# Tuning a helical minibinder against an AsnC family regulator

A serine on one of the target's strands gave this site its character: in the starting model, it offered its backbone for a hydrogen bond while binder side chains rested against it. The target was an AsnC family transcriptional regulator from Natrialbaceae, and the binder was a 68-residue helical minibinder. All structures here were predicted, and every verdict on binding was computed from them rather than measured.

Target sequence: MSNTSTQVRKLDALDLEILAVLTNNPLWKQKLYETLGKKSIQTIGRRVNDLQDGDLLASCILSPNSLNRDLVIGYKTTDRGRTALEQHHICQAAGCGKIVVDGEDHVHEFTTAADYFDTDTTD

Starting binder sequence: NRLLAAMVAYADERGPGARIMRRFLQMAEDQEIPGTDRALRRHFREFARENADSPEMREALRRFRRYL

The two are predicted to dock like this:
């Protein structure tokens, strides 16, 4: 029974925000925590690990030129993580924020999680 | 070639060995352990002793035996 749950796993808002942030640039755990501005760093670390279990994030090595150590682990969103961002939809109605996956019903207007968290719109 | 690179690549695999490797790597970063093979080997051995009763740890140790 190792792969019977092959449908897109429903992710919550924190998962989707993490994926969206890490699509733009790989970040290490502390910087990701600072960028999100929510939850504890321990919670962020656990979510990153869980997203890696699902092959939605991958690790990479970052070179910390200004630090006295060589080990900085970064995280980046995989192709499967980008697909998840496109398959999850977030209600655009003010105050709603409901998340649905392709094929679910909802009465409000939706946008993809990728568009909802898109930071390139800042001007 | 480098142990760090091998550990990071393994951490991206699927399975319980990869999951405990990801935990080691997060701990190592939190504690600012140097990324040299010597420091990583020493601290990974310590981590493995602390998790000696874990089947996940045994799986990771089987993969990394020749580095240790």
């Amino acid at each position: 029974m190792s792969n019977t749950s092959t449908q897109v796993r429903k992710l919550d808002a924190l998962d989707l925000e993490i994926l969206a942030v890490l699509t733009n640039n790989p970040l290490w755990k502390q910087k990701l925590y600072e960028t999100l501005g929510k939850k504890s760093i321990q919670t962020i670390g656990r979510r990153v690990n869980d997203l890696q279990d699902g092959d939605l994030l991958a690790s990479c090595i970052l070179s910390p030129n200004s630090l006295n150590r060589d080990l900085v682990i970064g995280y980046k969103t995989t192709d499967r993580g980008r697909t998840a961002l496109e398959q999850h939809h977030i209600c655009q109605a003010a105050g709603c924020g409901k998340i649905v996956v392709d094929g679910e019903d909802h009465v409000h207007e939706f946008t993809t999680a990728a568009d909802y968290f898109d930071t390139d719109t800042t001007d | 070639n480098r142990l760090l690179a091998a550990m990071v690549a393994y951490a991206d695999e699927r399975g319980p060995g990869a999951r405990i490797m990801r935990r080691f790597l997060q701990m190592a970063e939190d504690q600012e352990i140097p990324g040299t093979d010597r420091a990583l080997r020493r601290h990974f051995r310590e981590f493995a002793r602390e998790n000696a009763d874990s089947p996940e740890m045994r799986e990771a140790l089987r993969r990394f035996r020749r580095y240790l």

That serine was target S59. Along the binder's first helix, L4, V8 and D12 covered the target strand running from A58 to I61, with D12 hydrogen-bonded to the S59 backbone and to target Q52. On the second helix, binder R19 formed salt bridges with target D50 and D53, and binder R22 also paired with D53. Further along, binder Q26 and D30 met target K29, while binder E29 lay against target V72 and I73.

Each mutant carried one substitution in the binder and was compared with the parent sequence, meaning the best design up to that point.

## The loop after helix 2 and the S59 strand

The I33N variant of the binder was predicted to lose affinity. Binder I33, in the loop after helix 2, had no steady contact with the target, yet with asparagine there the complex could not be placed reliably. The contacts did not explain this. One possibility was that the isoleucine helped organize the binder's own loop in a way a small polar residue could not.

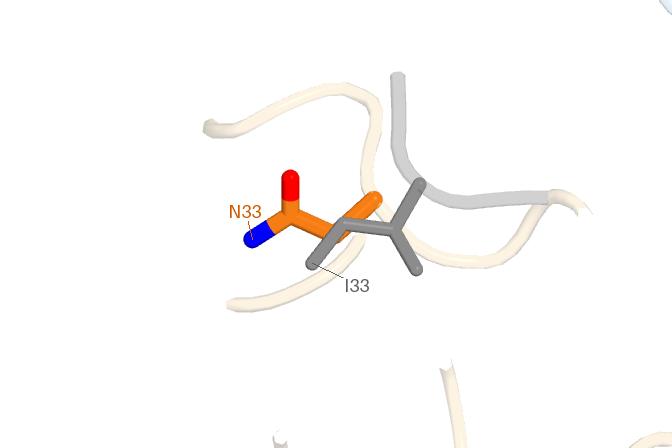
Binder I33N, with no target residue near enough to draw; in the close-ups, the old side chain is gray, the new one orange and target residues blue. Each close-up shows one of several predicted models, with close polar atoms joined by dashes; the discussion ignores those that don't recur across predictions.

The modeled complex suggested that D12N tightened binding to the target, and this mutant became the parent sequence. Asparagine kept what aspartate had done on helix 1: hydrogen bonds to target Q52 and the S59 backbone, plus contact with A58 and S59. With the partners unchanged, the likely difference was chemical. An amide has nearly the shape of a carboxylate, but it can donate hydrogen bonds as well as accept them, and it brings no negative charge to a site that includes target D53 and D55.

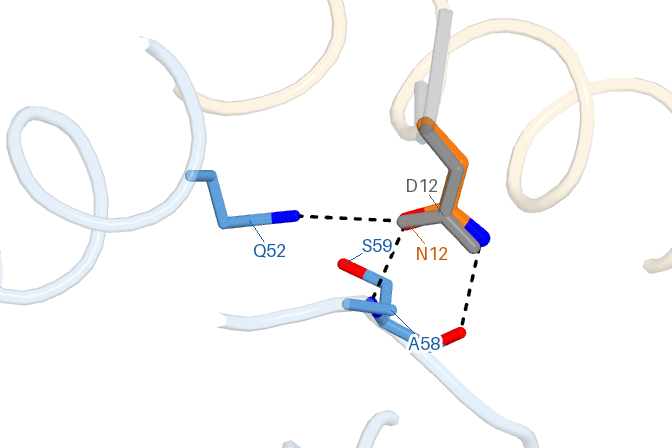
Binder D12N beside target Q52, A58 and S59.

The binder with N12S was predicted to underperform the parent sequence. Serine still bonded to the target's S59 backbone, but it gave up the Q52 bond and the close fit against A58 and S59. Elsewhere, binder Q26 lost its bond to target K29, while binder V8 reached target I73 and binder E29 bonded to the backbone of target Q30. Serine was probably too short to fill the position, and the backbone bond alone did not appear to be enough.

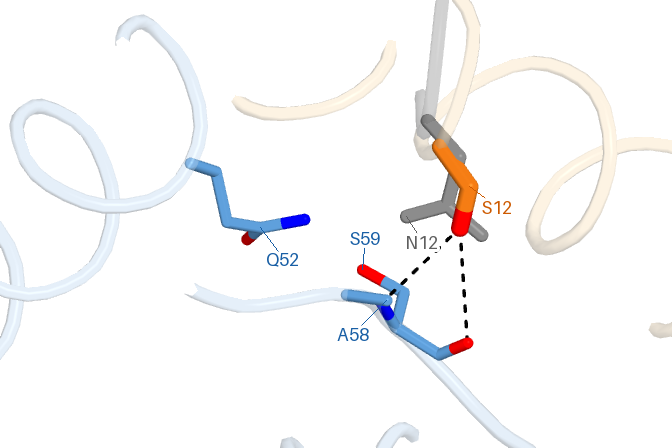
Binder N12S with target Q52, A58 and S59.

## Helix 2 and the strands around I61 and I73

The model suggested that E29I left affinity for the target far lower than before. In the parent sequence, binder E29 only grazed target W28, R69, V72 and I73, and the isoleucine mutant had no dependable docked arrangement. A hydrophobic residue might have seemed a natural match for valine and isoleucine, but this spot also bordered a charged arginine. Losing the acid or adding a branch close to the helix backbone could have been responsible, although such light contacts could not settle it.

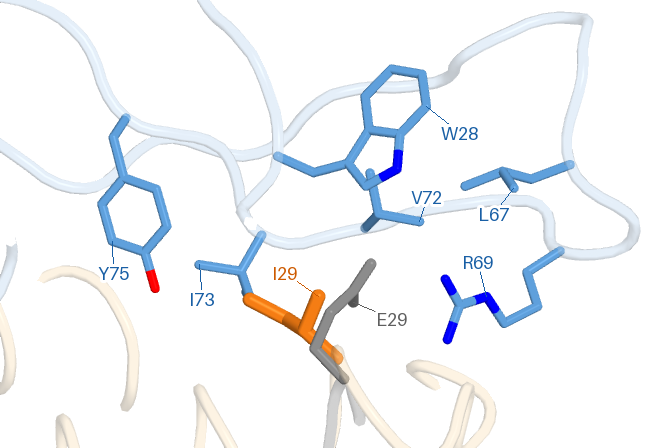
Binder E29I, laid onto the parent's pose, near target W28, R69, V72 and I73.

Relative to the parent sequence, A28W did not appreciably alter the predicted association with the target, so alanine stayed. Binder A28 on helix 2 had made no consistent contact. Tryptophan reached target R69 and I73, and the backbone of binder I33 picked up a hydrogen bond to R69. There was evidently room for a large ring, but the added contact brought no clear computed benefit.

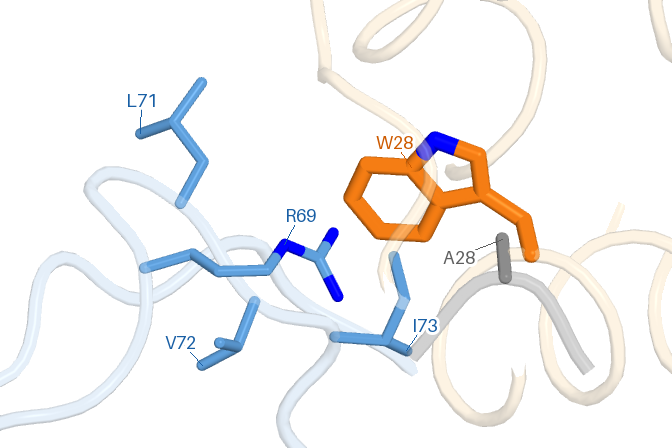
Binder A28W alongside target R69, L71, V72 and I73.

N12L, within the binding region of helix 1, strongly disfavored binding in the prediction. Leucine is close to asparagine in size, but its side chain cannot hydrogen-bond, and the links to target Q52 and the S59 backbone disappeared. The binder shifted, leaving L12 against target S59, C60 and I61. Binder V8 came off S59 and C60, and binder L4 came off I61, while binder Q26 found new bonds to target K29 and Y75. The polar contacts at position 12 had probably helped hold helix 1 in register along the strand.

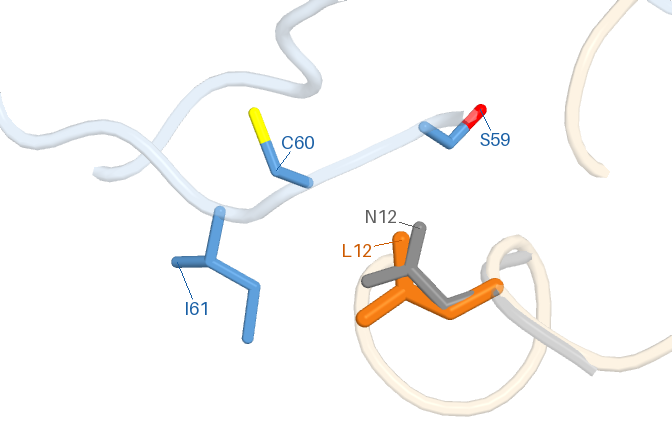
Binder N12L, with the old binder laid onto the new pose, beside target S59, C60 and I61.

## The D53 helix and the I61 surface

The R22Y variant was predicted to lose a great deal of affinity. Binder R22 had lain against target Q52 and formed a salt bridge with D53, and with tyrosine the model found no trustworthy placement for the binder. Arginine suits such a surface because its flexible stem can lie along a neighbor while its charged tip reaches an acid. A rigid, neutral ring could not supply that pairing and may also have fitted poorly.

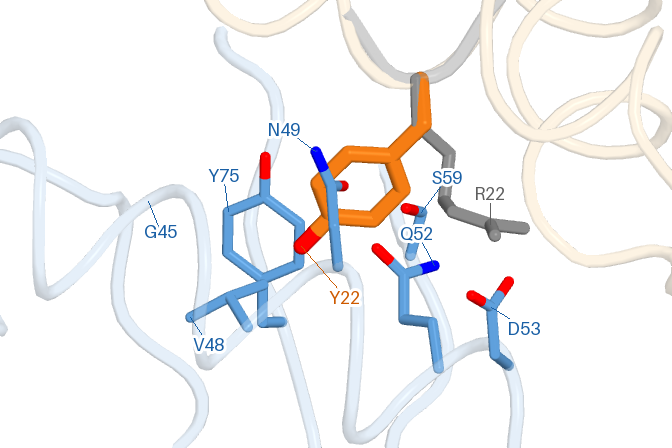
Binder R22Y, laid onto the parent's pose, facing target N49, Q52, D53 and their neighbors.

According to the modeled complex, A5R tightened binding, and it joined D12N in the parent sequence. Alanine on helix 1 had only brushed target I61, whereas arginine rested against it. No new salt bridge appeared, so a plausible explanation was that arginine's long hydrocarbon stem covered the isoleucine while its charge remained in solvent.

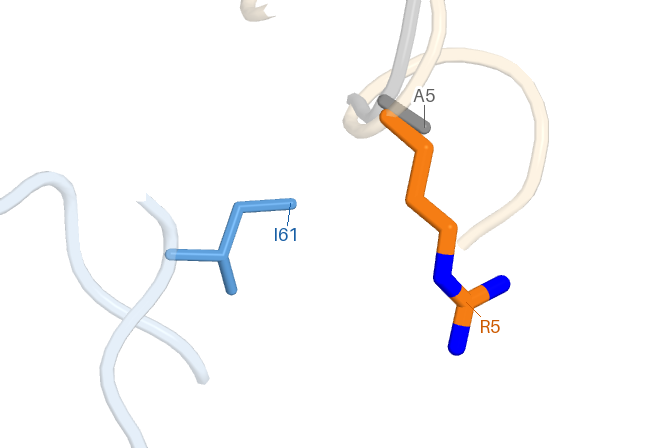
Binder A5R next to target I61.

## The surface around target K29

The binder with Q26H fell short of the parent sequence in predicted affinity. Glutamine on helix 2 had bonded to target K29 and to the backbone of G45, also fitting closely against that glycine. Histidine kept a K29 bond, added one to Q52 and leaned on target V48, N49 and Y75, while binder E29 gained a bond to Y75. Despite these new partners, the G45 contacts were gone. A glycine leaves a helix backbone unusually accessible, and a slender amide may have used that opening better than a ring.

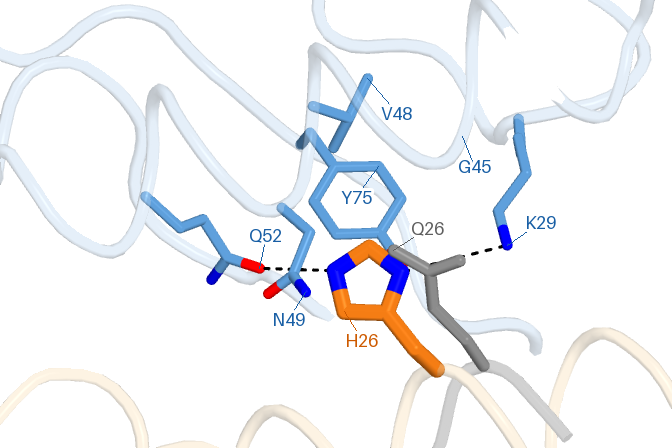
Binder Q26H among target K29, G45, V48, N49, Q52 and Y75.

The model suggested that Q26N left affinity about where it was, and glutamine was retained. The shorter amide still bonded to target K29 and the G45 backbone, and it added a bond to N49 and a backbone contact with K29. Binder R22 lost its own N49 bond, while binder R23 settled against N49 and paired with target D53. These exchanges seemed to balance, with the G45 bond preserved.

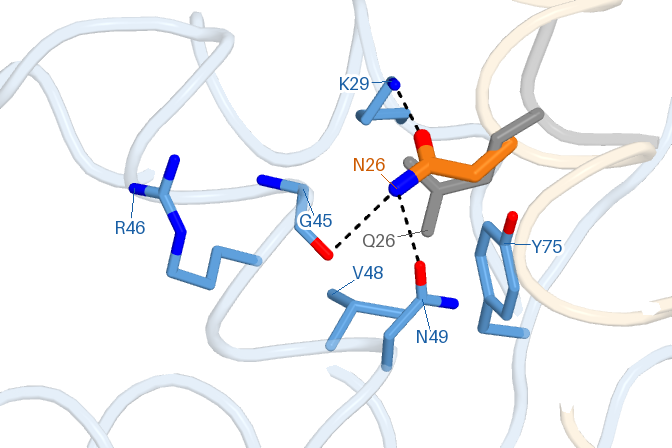
Binder Q26N near target K29, G45, N49 and surrounding residues.

Compared with the parent sequence, E29D made no real difference to the predicted association and was not carried forward. Binder E29 had rested on target V72, whereas the shorter aspartate merely skimmed target K29. The V72 contact therefore looked dispensable. Taken with E29I, this suggested that an acidic or polar side chain mattered more here than its reach.

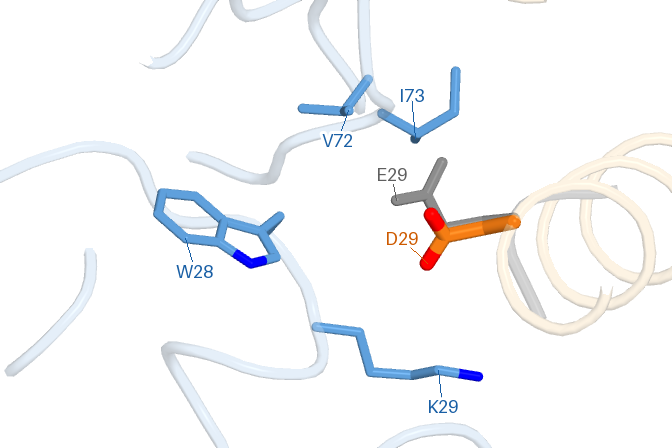
Binder E29D with target W28, K29, V72 and I73.

## The L71 to I73 patch and the supporting helices

G35L, in the loop after helix 2, favored binding in the model and was added to the parent sequence. Glycine had made no lasting contact with the target, while leucine settled onto target L71, V72 and I73. Covering this run of hydrophobic side chains was the likely source of the gain. Replacing glycine may also have made the loop less flexible.

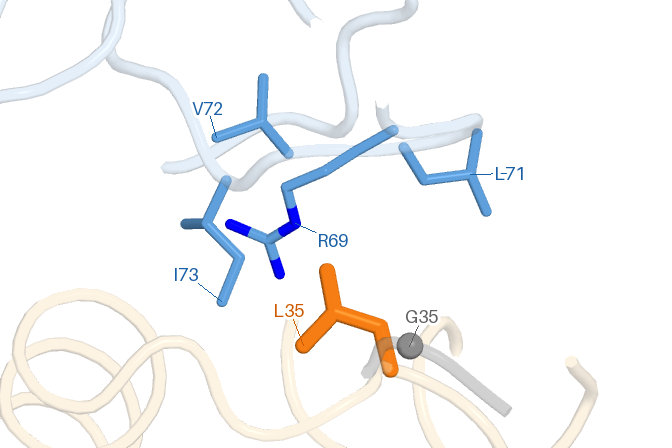
Binder G35L beside target R69, L71, V72 and I73.

The F47Y variant kept roughly the same predicted affinity, and phenylalanine stayed. Neither residue made steady contact with the target from this position on binder helix 3, so the added hydroxyl apparently had nothing to offer the interface.

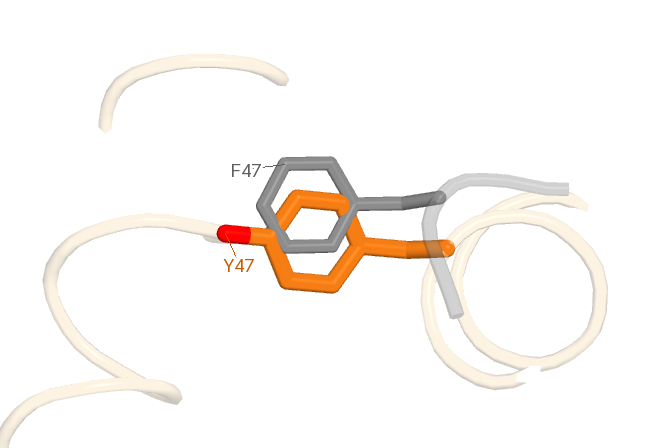
Binder F47Y, with no target residue close enough to show.

The modeled complex suggested that Q26N, now made in a parent sequence containing L35, loosened binding. This time asparagine bonded to target N49 and Y75, giving up glutamine's contacts with K29 and G45. Binder E29 gained a Y75 bond, and binder R22 again lost its bond to N49. The same substitution had been neutral when the K29 and G45 bonds survived, so the shorter amide seemed a less dependable way to reach them. The contacts did not show why it settled differently here.

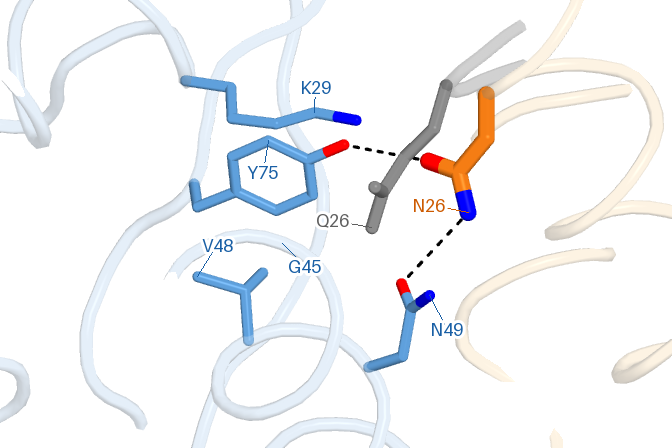
Binder Q26N in the L35 background, with target K29, G45, V48, N49 and Y75.

The binder with R63E was predicted to match the parent sequence and was not kept. Position 63, on helix 4, had no regular target partner with either side chain. Even a charge reversal appeared to matter little away from the interface.

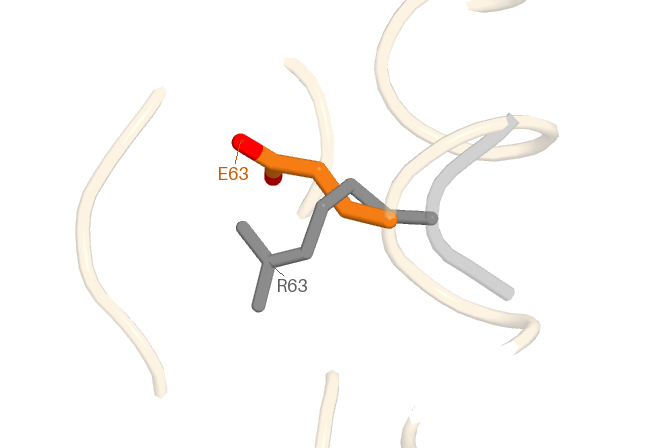
Binder R63E, with no target residue within drawing range.

## The contacts with target I73 and S59

The model suggested that L25V left affinity lower than before. Both leucine and valine touched target I73 from helix 2, but in the mutant binder R22 lost its hydrogen bond to target N49. Valine is shorter and less favorable in a helix, so it may have covered I73 less fully or nudged the neighboring turn out of place.

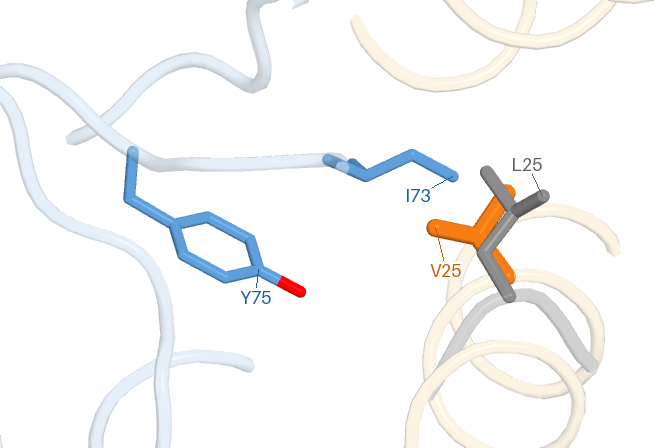
Binder L25V near target I73 and Y75.

Relative to the parent sequence, N12F greatly weakened the predicted association. Binder N12 had fitted against target A58 and S59 and bonded to the S59 backbone, while the phenylalanine mutant gave no credible docked structure. Like leucine, phenylalanine had no polar group for that backbone, and its bulk probably compounded the problem.

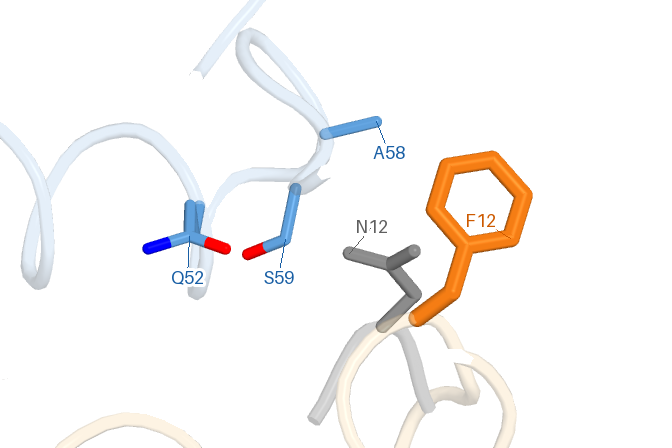
Binder N12F with target Q52, A58 and S59.

## The assembled interface

The best design was A5R/D12N/G35L. It was predicted to bind far better than the starting sequence, with a confidently modeled interface.

Final binder sequence: NRLLRAMVAYANERGPGARIMRRFLQMAEDQEIPLTDRALRRHFREFARENADSPEMREALRRFRRYL

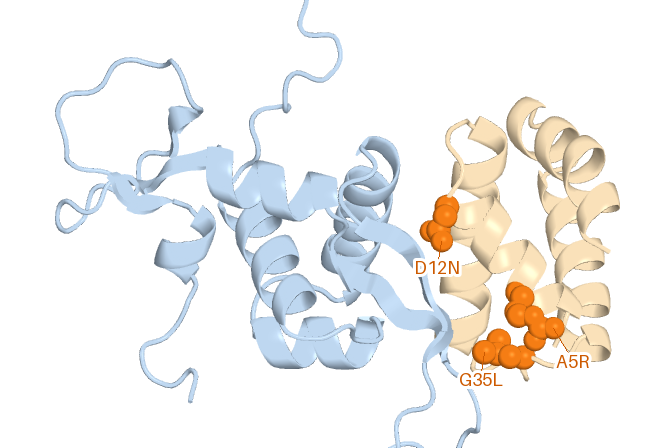
The whole final complex, with the target pale blue, the binder pale orange and the side chains that differ from the start as orange spheres.

Along the target's A58 to I61 strand, the predictions favored hydrophobic cover from binder L4 and V8, together with a neutral amide at position 12 bonded to the S59 backbone. Aspartate and serine did worse than asparagine there, and leucine and phenylalanine far worse. Arginine was preferred to alanine at position 5, although its I61 contact did not persist in the final model, leaving the reason uncertain.

Against the target's acidic helix, the models favored arginine over tyrosine at binder position 22, facing D53. Binder R19 and D30 supplied further salt bridges but were never varied. Glutamine was the most dependable choice at position 26 for reaching target K29 and the G45 backbone, and position 29 accepted either acid. On the hydrophobic patch, the predictions favored leucine at position 25 against target I73 and at position 35 across L71, V72 and I73, with I33 left in place.

Above all, the predictions argued against putting hydrophobic or aromatic residues in the polar positions 12, 22 and 29. Added contact was most useful where a nonpolar side chain could cover a nonpolar patch without displacing the existing polar bonds.